Mutating a nanobody against a nuclease

Target, a nuclease: MGTLIDTTDVFGNRITCTHETWMGHISCGHPIMIKNMDAVVDTIQNPEVVYQSSQNPESKVYFKESDTSSYSMYTKVVTRSISNTEGEIVSAWPQKVIKGGIGDEIYHKQD

Starting nanobody binder, numbered sequentially like the target rather than by an antibody scheme: DVQLQASGGGSVQAGGSLRLSCVASQNIEDFNDMGWYRQVPGSQRERVALIVNRRIQYAGSVEGRFTISRDNAKNSIYLQMNNLKPEDSAVYYCRAGRRGSYWGQGTQVTVSS

Co-folded model of the target and the binder:
């Protein structure tokens, strides 16, 4: 019913995640994520790189190797656009390398 | 549960200034996502000024004229609005949080020609 994540991504867009999606999909499919919500939020707010999804033109794929996670891998977060200024998180998991369903790079953090 | 109380709106002539305040009911030191939005009746709520962690963004229409800031000691977020234009007239809402966000009730800004 309610939202567990309601934050702003690097583009200034509102990004939300419902309790149902977090508990019922993300944590169920990737139990390690139960304790890593802060890493997901950080990846949305401060990604190292963001790609357009190669599979869904309305989706974006965010990556960050976050120092706030319980693992030493990238956090991968996939969002889907609701509008030009708003999106929702649809999946998230840790991943050793940047790959999978990614198309054009649309953001890269400056060094 | 956090309550946000926005204030500082009012009527002003074009070219004038206003300062909006948003006071939180609890400590905001660990809030990392905050900002101001505005809405004209019949339109979608639009972004005005954001602080995400330490990164500040402004809508292009207000950049150079508006300044967002925070004061953790006062549990407050501010929007200094200079060189106001009639198109800045709207209800202004503050938003703030860490993982989730809370919204203030809004404060009316009216700018006359």
């Amino acid at each position: 019913m309610g939202t567990l994540i309601d934050t702003t991504d690097v583009f200034g867009n509102r990004i939300t995640c419902t309790h149902e999606t977090w508990m019922g999909h993300i944590s169920c499919g990737h139990p390690i994520m139960i304790k890593n919500m802060d890493a997901v939020v950080d990846t949305i707010q401060n990604p190292e790189v963001v790609y357009q999804s190669s599979q869904n033109p309305e989706s974006k794929v965010y990556f960050k190797e976050s120092d706030t996670s319980s693992y030493s891998m990238y956090t991968k977060v996939v969002t889907r656009s609701i509008s030009n200024t708003e999106g929702e998180i649809v999946s998230a998991w840790p991943q050793k390398v940047i790959k999978g369903g990614i198309g054009d790079e649309i953001y890269h953090k400056q060094d | 549960d956090v309550q946000l109380q926005a204030s500082g709106g009012g009527s002003v002539q074009a070219g004038g200034s206003l300062r909006l305040s948003c006071v939180a009911s609890q400590n905001i030191e660990d809030f990392n996502d905050m900002g101001w939005y505005r809405q004209v009746p019949g339109s979608q709520r639009e972004r005005v000024a954001l602080i995400v962690n330490r990164r500040i963004q402004y809508a292009g229409s207000v950049e150079g004229r508006f300044t967002i800031s925070r004061d953790n000691a006062k549990n407050s977020i501010y929007l200094q609005m200079n060189n106001l234009k009639p198109e800045d007239s709207a209800v202004y809402y503050c938003r703030a949080g860490r993982r989730g966000s809370y919204w203030g009730q809004g404060t009316q800004v009216t700018v006359s020609s």

All structures and outcomes here are computed predictions, and none has been tested by experiment.

Variant 1. How would D33E/S101N change the binder's engagement with the target? Prediction: It weakens engagement greatly. In the starting design, D33 in CDR1 hydrogen-bonds to target T7 and T8, while S101 in CDR3 bonds to the backbone of target D6. Each mutation lengthens a short polar side chain, which may spoil a close fit against this target strand. The variant has no reliable pose, and the blame cannot be divided between the mutations. The start remains the working design.

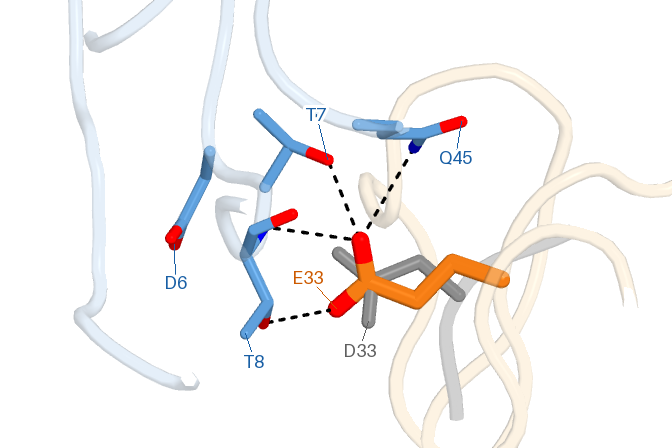
D33E near target D6, T7, T8 and Q45, with the old side chain in gray, the new one in orange and target residues in blue. These views use one predicted model apiece and draw its polar contacts as dashes; a bond that most other predictions lack is treated as absent in the text.

Variant 2. Is binding increased, decreased or unchanged by V52L? Prediction: Sharply decreased. V52 in the binder's CDR2 rests against target T8 and Q45. Leucine is also hydrophobic, but it reaches farther and branches differently, and the binder no longer settles into a dependable position. The space probably suits a compact side chain, and valine stays.

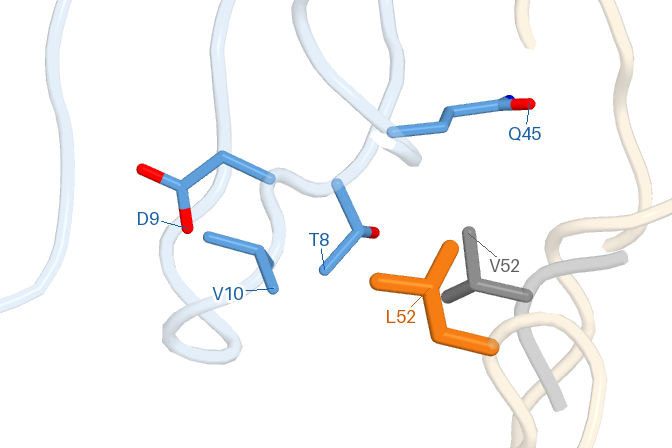
V52L with target T8, D9, V10 and Q45.

Variant 3. Does D33G/S101Q make this a better binder? Prediction: No, a much worse one. Glycine removes the carboxylate that binder D33 offers to the hydroxyls of target T7 and T8. Glutamine puts a long side chain where serine sits close to target D6. Either could account for the uncertain placement of this variant, and neither is kept.

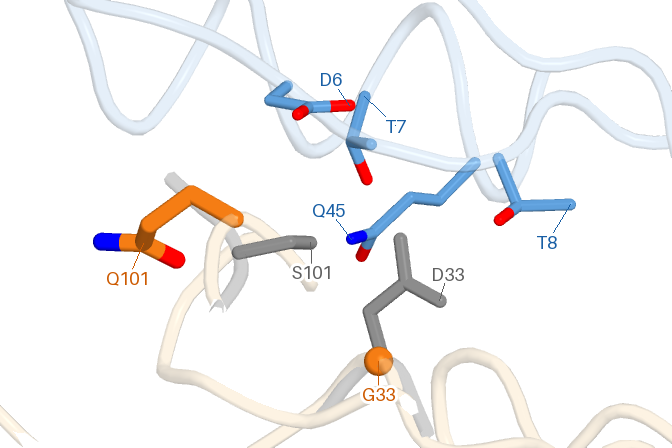
D33G/S101Q laid onto the earlier design's pose, with target D6, T7, T8 and Q45.

Variant 4. Does N32Y reduce the binder's affinity for the target? Prediction: Yes, affinity seems to fall steeply. N32 in the binder's CDR1 hydrogen-bonds to Q45 on a target helix. Tyrosine can form hydrogen bonds too, but its hydroxyl lies beyond a large ring that may not fit here. No convincing complex emerges, so asparagine is retained.

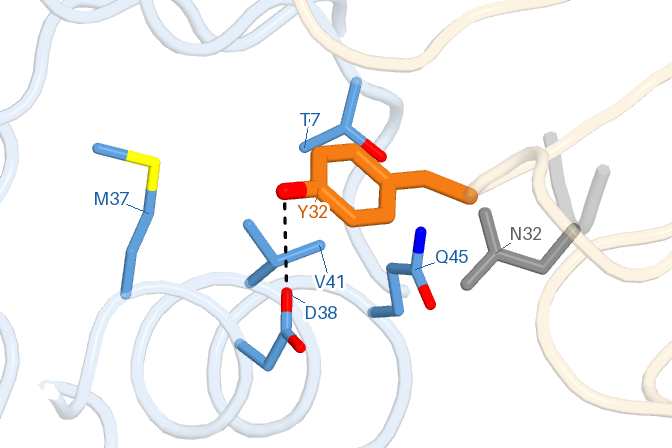
N32Y with target T7, M37, D38, V41 and Q45.

Variant 5. Does N53G/G100L affect how the binder binds the target? Prediction: It seems to, and binding improves. G100 in the binder's CDR3 only grazes target L4 and D6, whereas leucine lies along target T3, L4, I5 and D6, plausibly burying more nonpolar surface. Next door, binder R99 gains contact with target L4 and a hydrogen bond to its backbone, but loses a salt bridge to target D38. In CDR2, N53G gives up a hydrogen bond to target Q45 and most of its contact with N46. The leucine is the likelier source of the gain, though this pair alone cannot show that. Both mutations enter the working design.

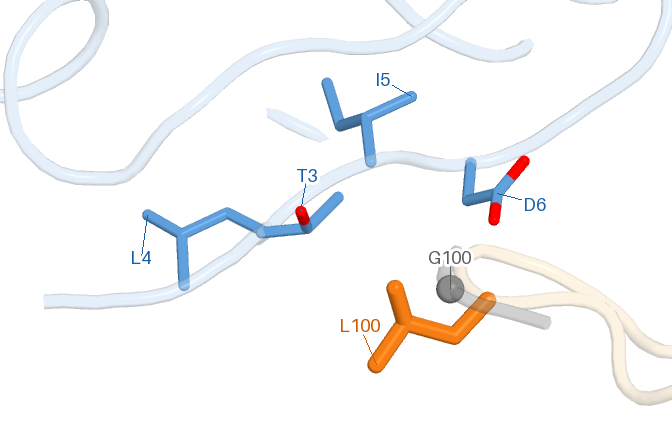
G100L with target T3, L4, I5 and D6.

Variant 6. Does G97D/L100G make this a weaker binder? Prediction: Yes, far weaker. L100G strips away the side chain covering target T3 through D6. G97D adds bulk and negative charge at a CDR3 position that has no steady target contact. With both changes the pose becomes doubtful, and their effects cannot be separated here. The working design keeps G97 and L100.

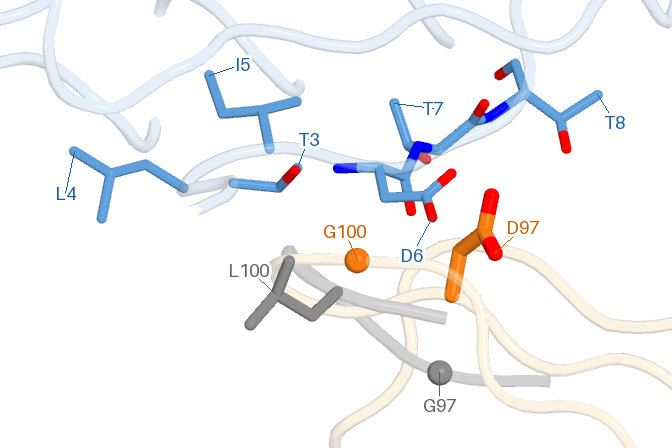
G97D/L100G laid onto the earlier design's pose, with target T3 through T8.

Variant 7. How would D33H alter engagement with the target? Prediction: It weakens engagement severely. In the working design, binder D33 hydrogen-bonds to both the side chain and the backbone of target T8. Histidine is bulkier and lacks the negative charge, and no trustworthy pose is found. This single mutation, together with the paired glutamate and glycine variants, suggests that both the size and the chemistry of aspartate matter. D33 stays.

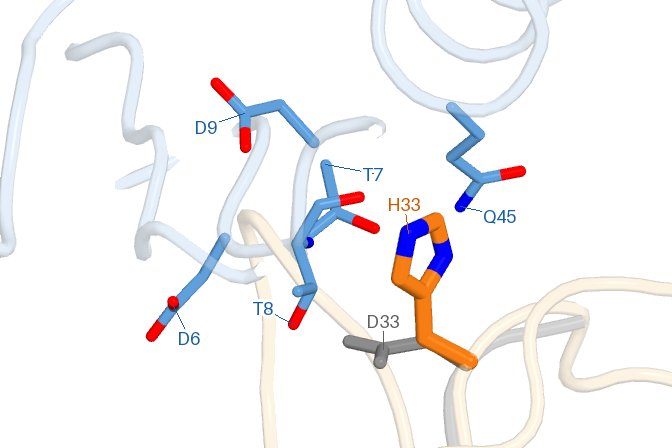
D33H laid onto the earlier design's pose, with target D6 through D9 and Q45.

Variant 8. Is the effect of L50F/Q57R an increase in binding, a decrease or neither? Prediction: A large decrease. Both binder residues belong to CDR2, where L50 lies against target G12 and Q57 hydrogen-bonds to the backbone of target V10. A glycine lets a partner come very close, so phenylalanine might crowd it, while arginine might overshoot the bond that glutamine makes. The complex cannot be placed with confidence, leaving both explanations open, and the pair is dropped.

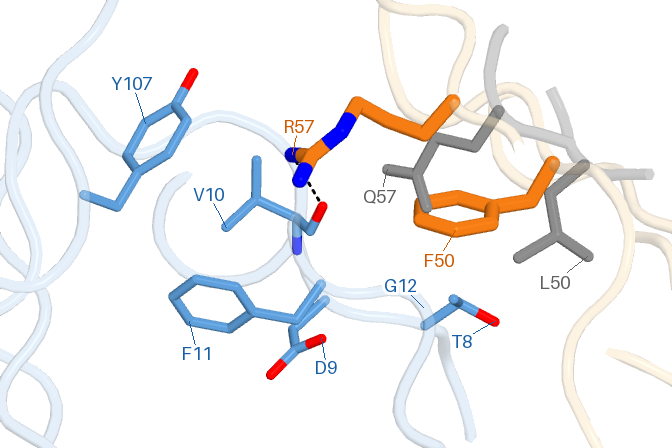
L50F/Q57R with target T8 through G12 and Y107.

Variant 9. Is the binder any better with L100D/S101V? Prediction: No, it is much worse. Aspartate replaces the binder's hydrophobic cover over target L4 and I5 with a negative charge near target D6. Binder S101 makes a backbone-to-backbone hydrogen bond with that same D6, which a branched valine could disturb. The variant lacks a credible pose, for either reason or both, and the working design stands.

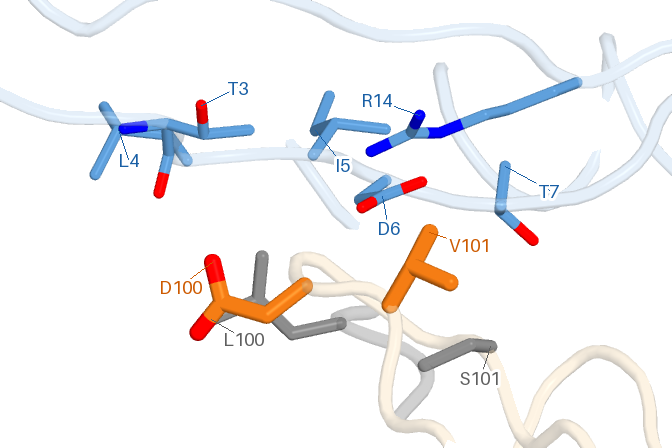
L100D/S101V laid onto the earlier design's pose, with target T3 through T7 and R14.

Variant 10. Does G97D alone lower affinity for the target? Prediction: Yes, affinity seems to drop heavily. Binder G97 has no steady target contact to lose, so the contacts do not explain why the pose becomes unreliable. CDR3 may need the backbone freedom of glycine, or the new charge may be unwelcome near target D6. Glycine is kept.

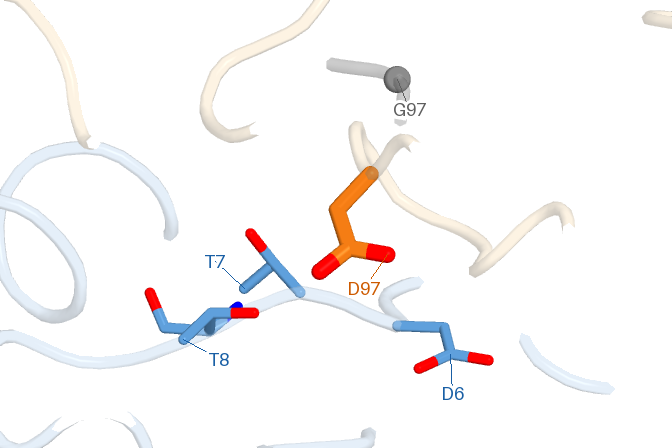
G97D laid onto the earlier design's pose, with target D6, T7 and T8.

Variant 11. Does R95H/R98W have any effect on binding? Prediction: It seems to, and binding weakens greatly. In the binder's CDR3, R95 forms a salt bridge with target D6 and bonds to the backbone of target T7, despite sitting near the like-charged target R14. Binder R98 forms a salt bridge with target D38. The pair swaps both flexible, positive side chains for rings, and no well-defined complex results. Which swap matters more is unknown, and neither is carried forward.

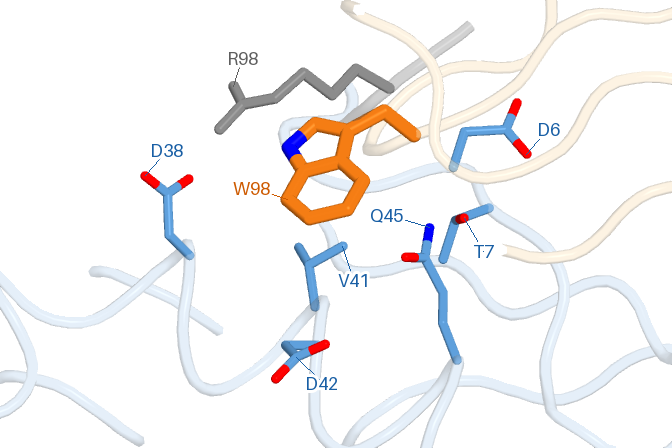
R98W laid onto the earlier design's pose, with target D6, T7, D38, V41, D42 and Q45.

Variant 12. Is the binder weaker with L100G alone? Prediction: Yes, much weaker. This restores the original glycine at binder position 100 while keeping G53. Without the leucine along target T3 through D6, the binder has no assured position. That isolates L100 as important to the working design and supports the inference that it drove the gain in variant 5. Leucine stays.

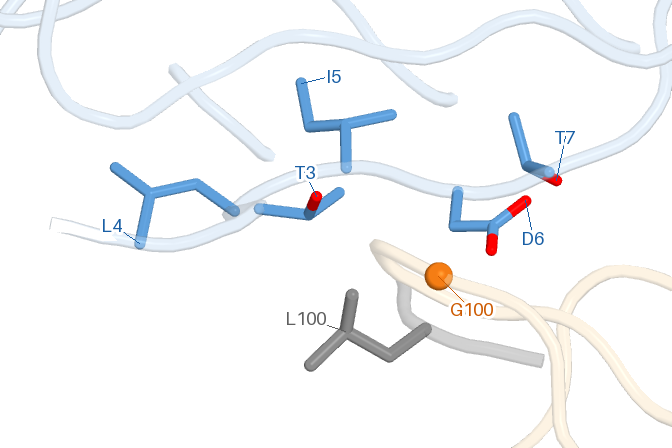
L100G laid onto the earlier design's pose, with target T3 through T7.

Variant 13. How would R99K change engagement with the target? Prediction: It weakens engagement substantially. Binder R99 touches target L4, I5 and M37, hydrogen-bonds to the L4 backbone, and pairs its own backbone with that of target D6. Lysine preserves the charge, yet gives no reliable pose. The position probably depends on arginine's reach and its flat, hydrogen-bonding guanidinium group, so R99 remains.

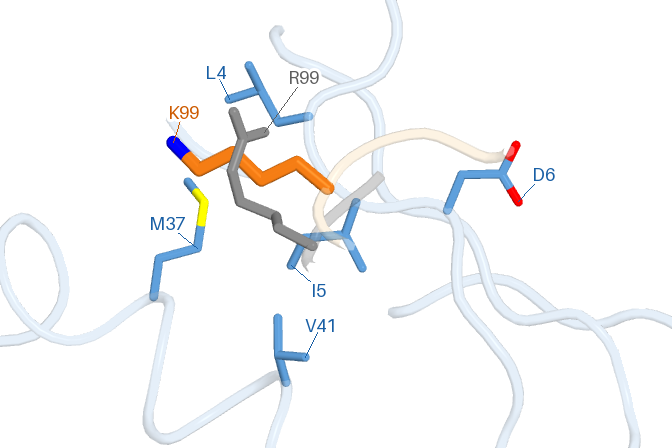
R99K laid onto the earlier design's pose, with target L4, I5, D6, M37 and V41.

Variant 14. Does R98N increase binding, decrease it or leave it unchanged? Prediction: It increases binding greatly. The binder gives up its salt bridge to target D38. In exchange, the backbone of N98 hydrogen-bonds to target T7 and Q45, and its side chain also bonds to Q45. The shorter, neutral residue may let CDR3 seat more closely between the target's strand and helix. Other contacts shift as well: binder N32 trades its bond to target Q45 for one to the T8 backbone, binder R55 bonds to the target V10 backbone, and framework residue R47 meets target T85. Binder D33 loses its bond to the target T8 backbone, and binder V52 its contact with Q45. R98N joins the working design.

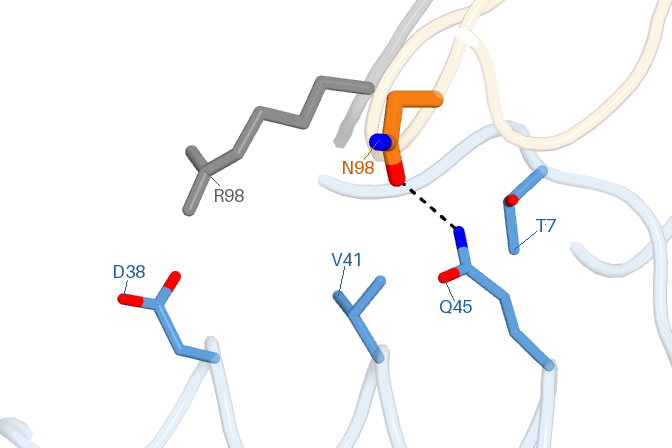
R98N with target T7, D38, V41 and Q45.

Variant 15. Does N98E/R99V improve this binder? Prediction: No, it makes it far worse. Glutamate replaces the binder amide that bonds to target Q45 with a longer, negative side chain. Valine cannot make R99's hydrogen bond to the target L4 backbone, and is probably too short to span target I5, M37 and V41. The pose is left uncertain. Losing R99 may be enough, as variant 13 suggests, so glutamate cannot be judged separately. Both mutations are discarded.

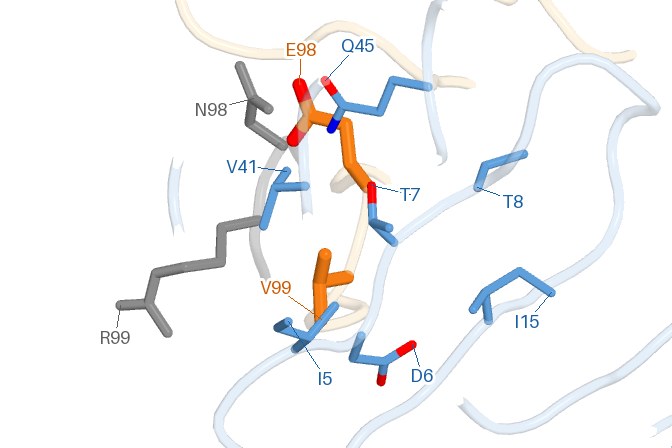
N98E/R99V laid onto the earlier design's pose, with target I5 through T8, I15, V41 and Q45.

Variant 16. Does V52Y/R55Y reduce affinity for the target? Prediction: Yes, affinity seems to fall sharply. Two large rings enter the binder's CDR2, where V52 rests on target T8 and R55 bonds to the target V10 backbone. No dependable complex forms in the model. Crowding at position 52 would agree with the leucine result, but the loss of arginine may also contribute. The working design is unchanged.

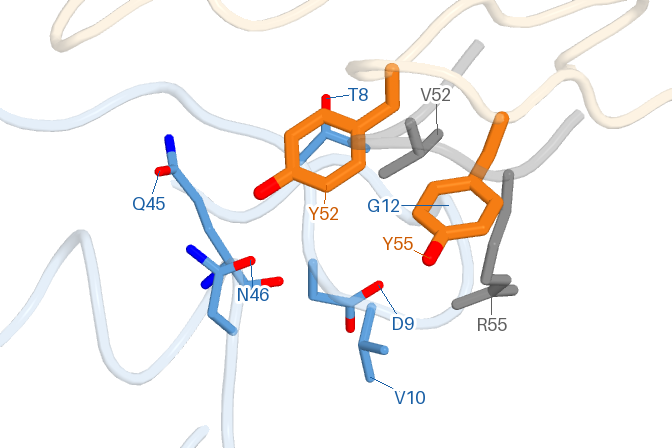
V52Y/R55Y with target T8, D9, V10, G12, Q45 and N46.

Variant 17. Does R55L affect how the binder binds? Prediction: It seems to, with binding weakened considerably. Leucine has no side-chain donor to replace the hydrogen bond from binder R55 to the target V10 backbone, and the binder's placement becomes doubtful. A long polar side chain appears to be needed to reach this target loop, so arginine is retained.

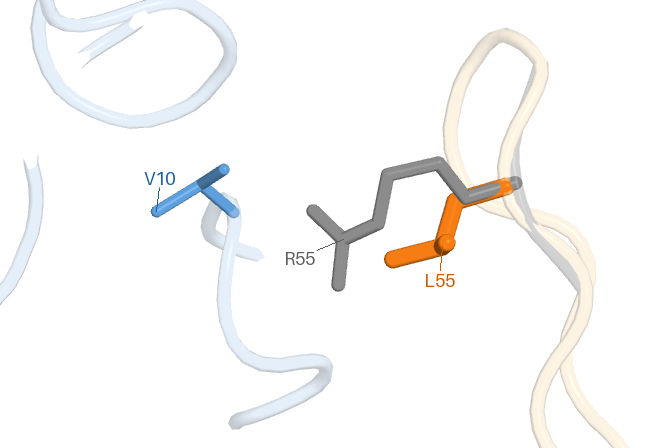
R55L laid onto the earlier design's pose, with target V10.

Variant 18. Does L50V/S101V make this a weaker binder? Prediction: Yes, far weaker. Shortening binder L50 may leave a gap over target G12. Binder S101 now bonds to the target D6 backbone through both its backbone and its hydroxyl, and valine lacks that hydroxyl. The variant yields no convincing pose, though neither mutation is tested alone. Neither is kept.

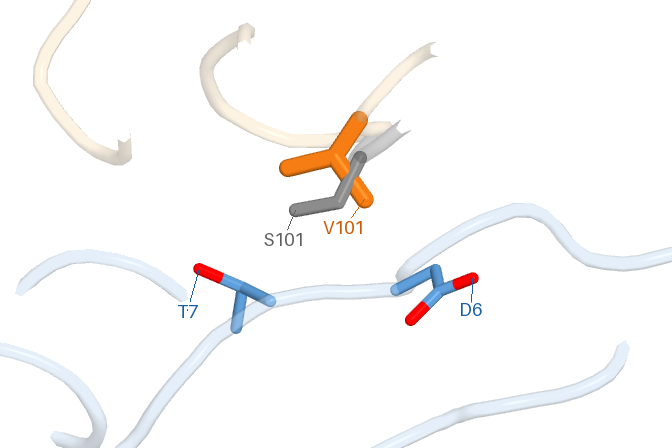
S101V with target D6 and T7.

The best design overall is variant 14, which carries N53G/R98N/G100L and is predicted to bind far better than the start, in a confidently modelled complex.

Final sequence: DVQLQASGGGSVQAGGSLRLSCVASQNIEDFNDMGWYRQVPGSQRERVALIVGRRIQYAGSVEGRFTISRDNAKNSIYLQMNNLKPEDSAVYYCRAGNRLSYWGQGTQVTVSS

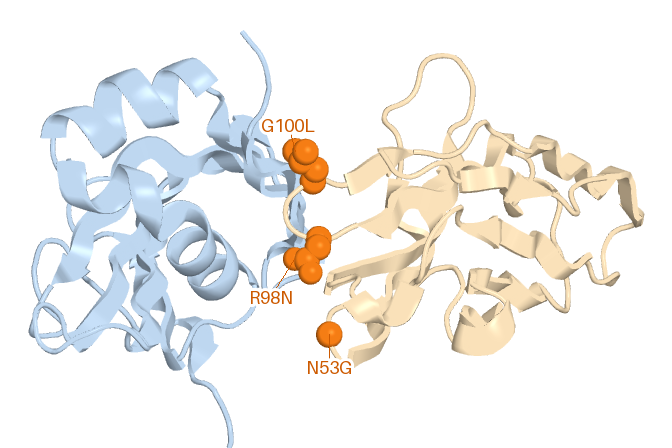
The whole final complex, with the target in pale blue, the binder in pale orange and the side chains that differ from the start as orange spheres.

The predictions favor a binder whose CDR3 follows the target strand from L4 to T8 while touching the helix bearing M37, V41 and Q45. They favor hydrophobic leucine at binder position 100 over target T3 to I5, arginine at 99 to link strand and helix, and a short, neutral asparagine at 98 for target Q45. Glycine is preferred to aspartate at 97. Binder R95 and S101 hold target D6, although both are only ever mutated alongside another residue.

Around target T8, the predictions favor compact binder residues: N32, D33 and V52. At target V10 to G12, they favor the hydrogen bonding of binder R55, with L50 and Q57 supported only by paired mutations. They disfavor added bulk at positions 32, 33 and 52, removal of the leucine at 100, and even mild-looking swaps such as V52L and R99K. A salt bridge to target D38 appears dispensable, and close packing and hydrogen bonds, many involving the backbone, seem to count for more.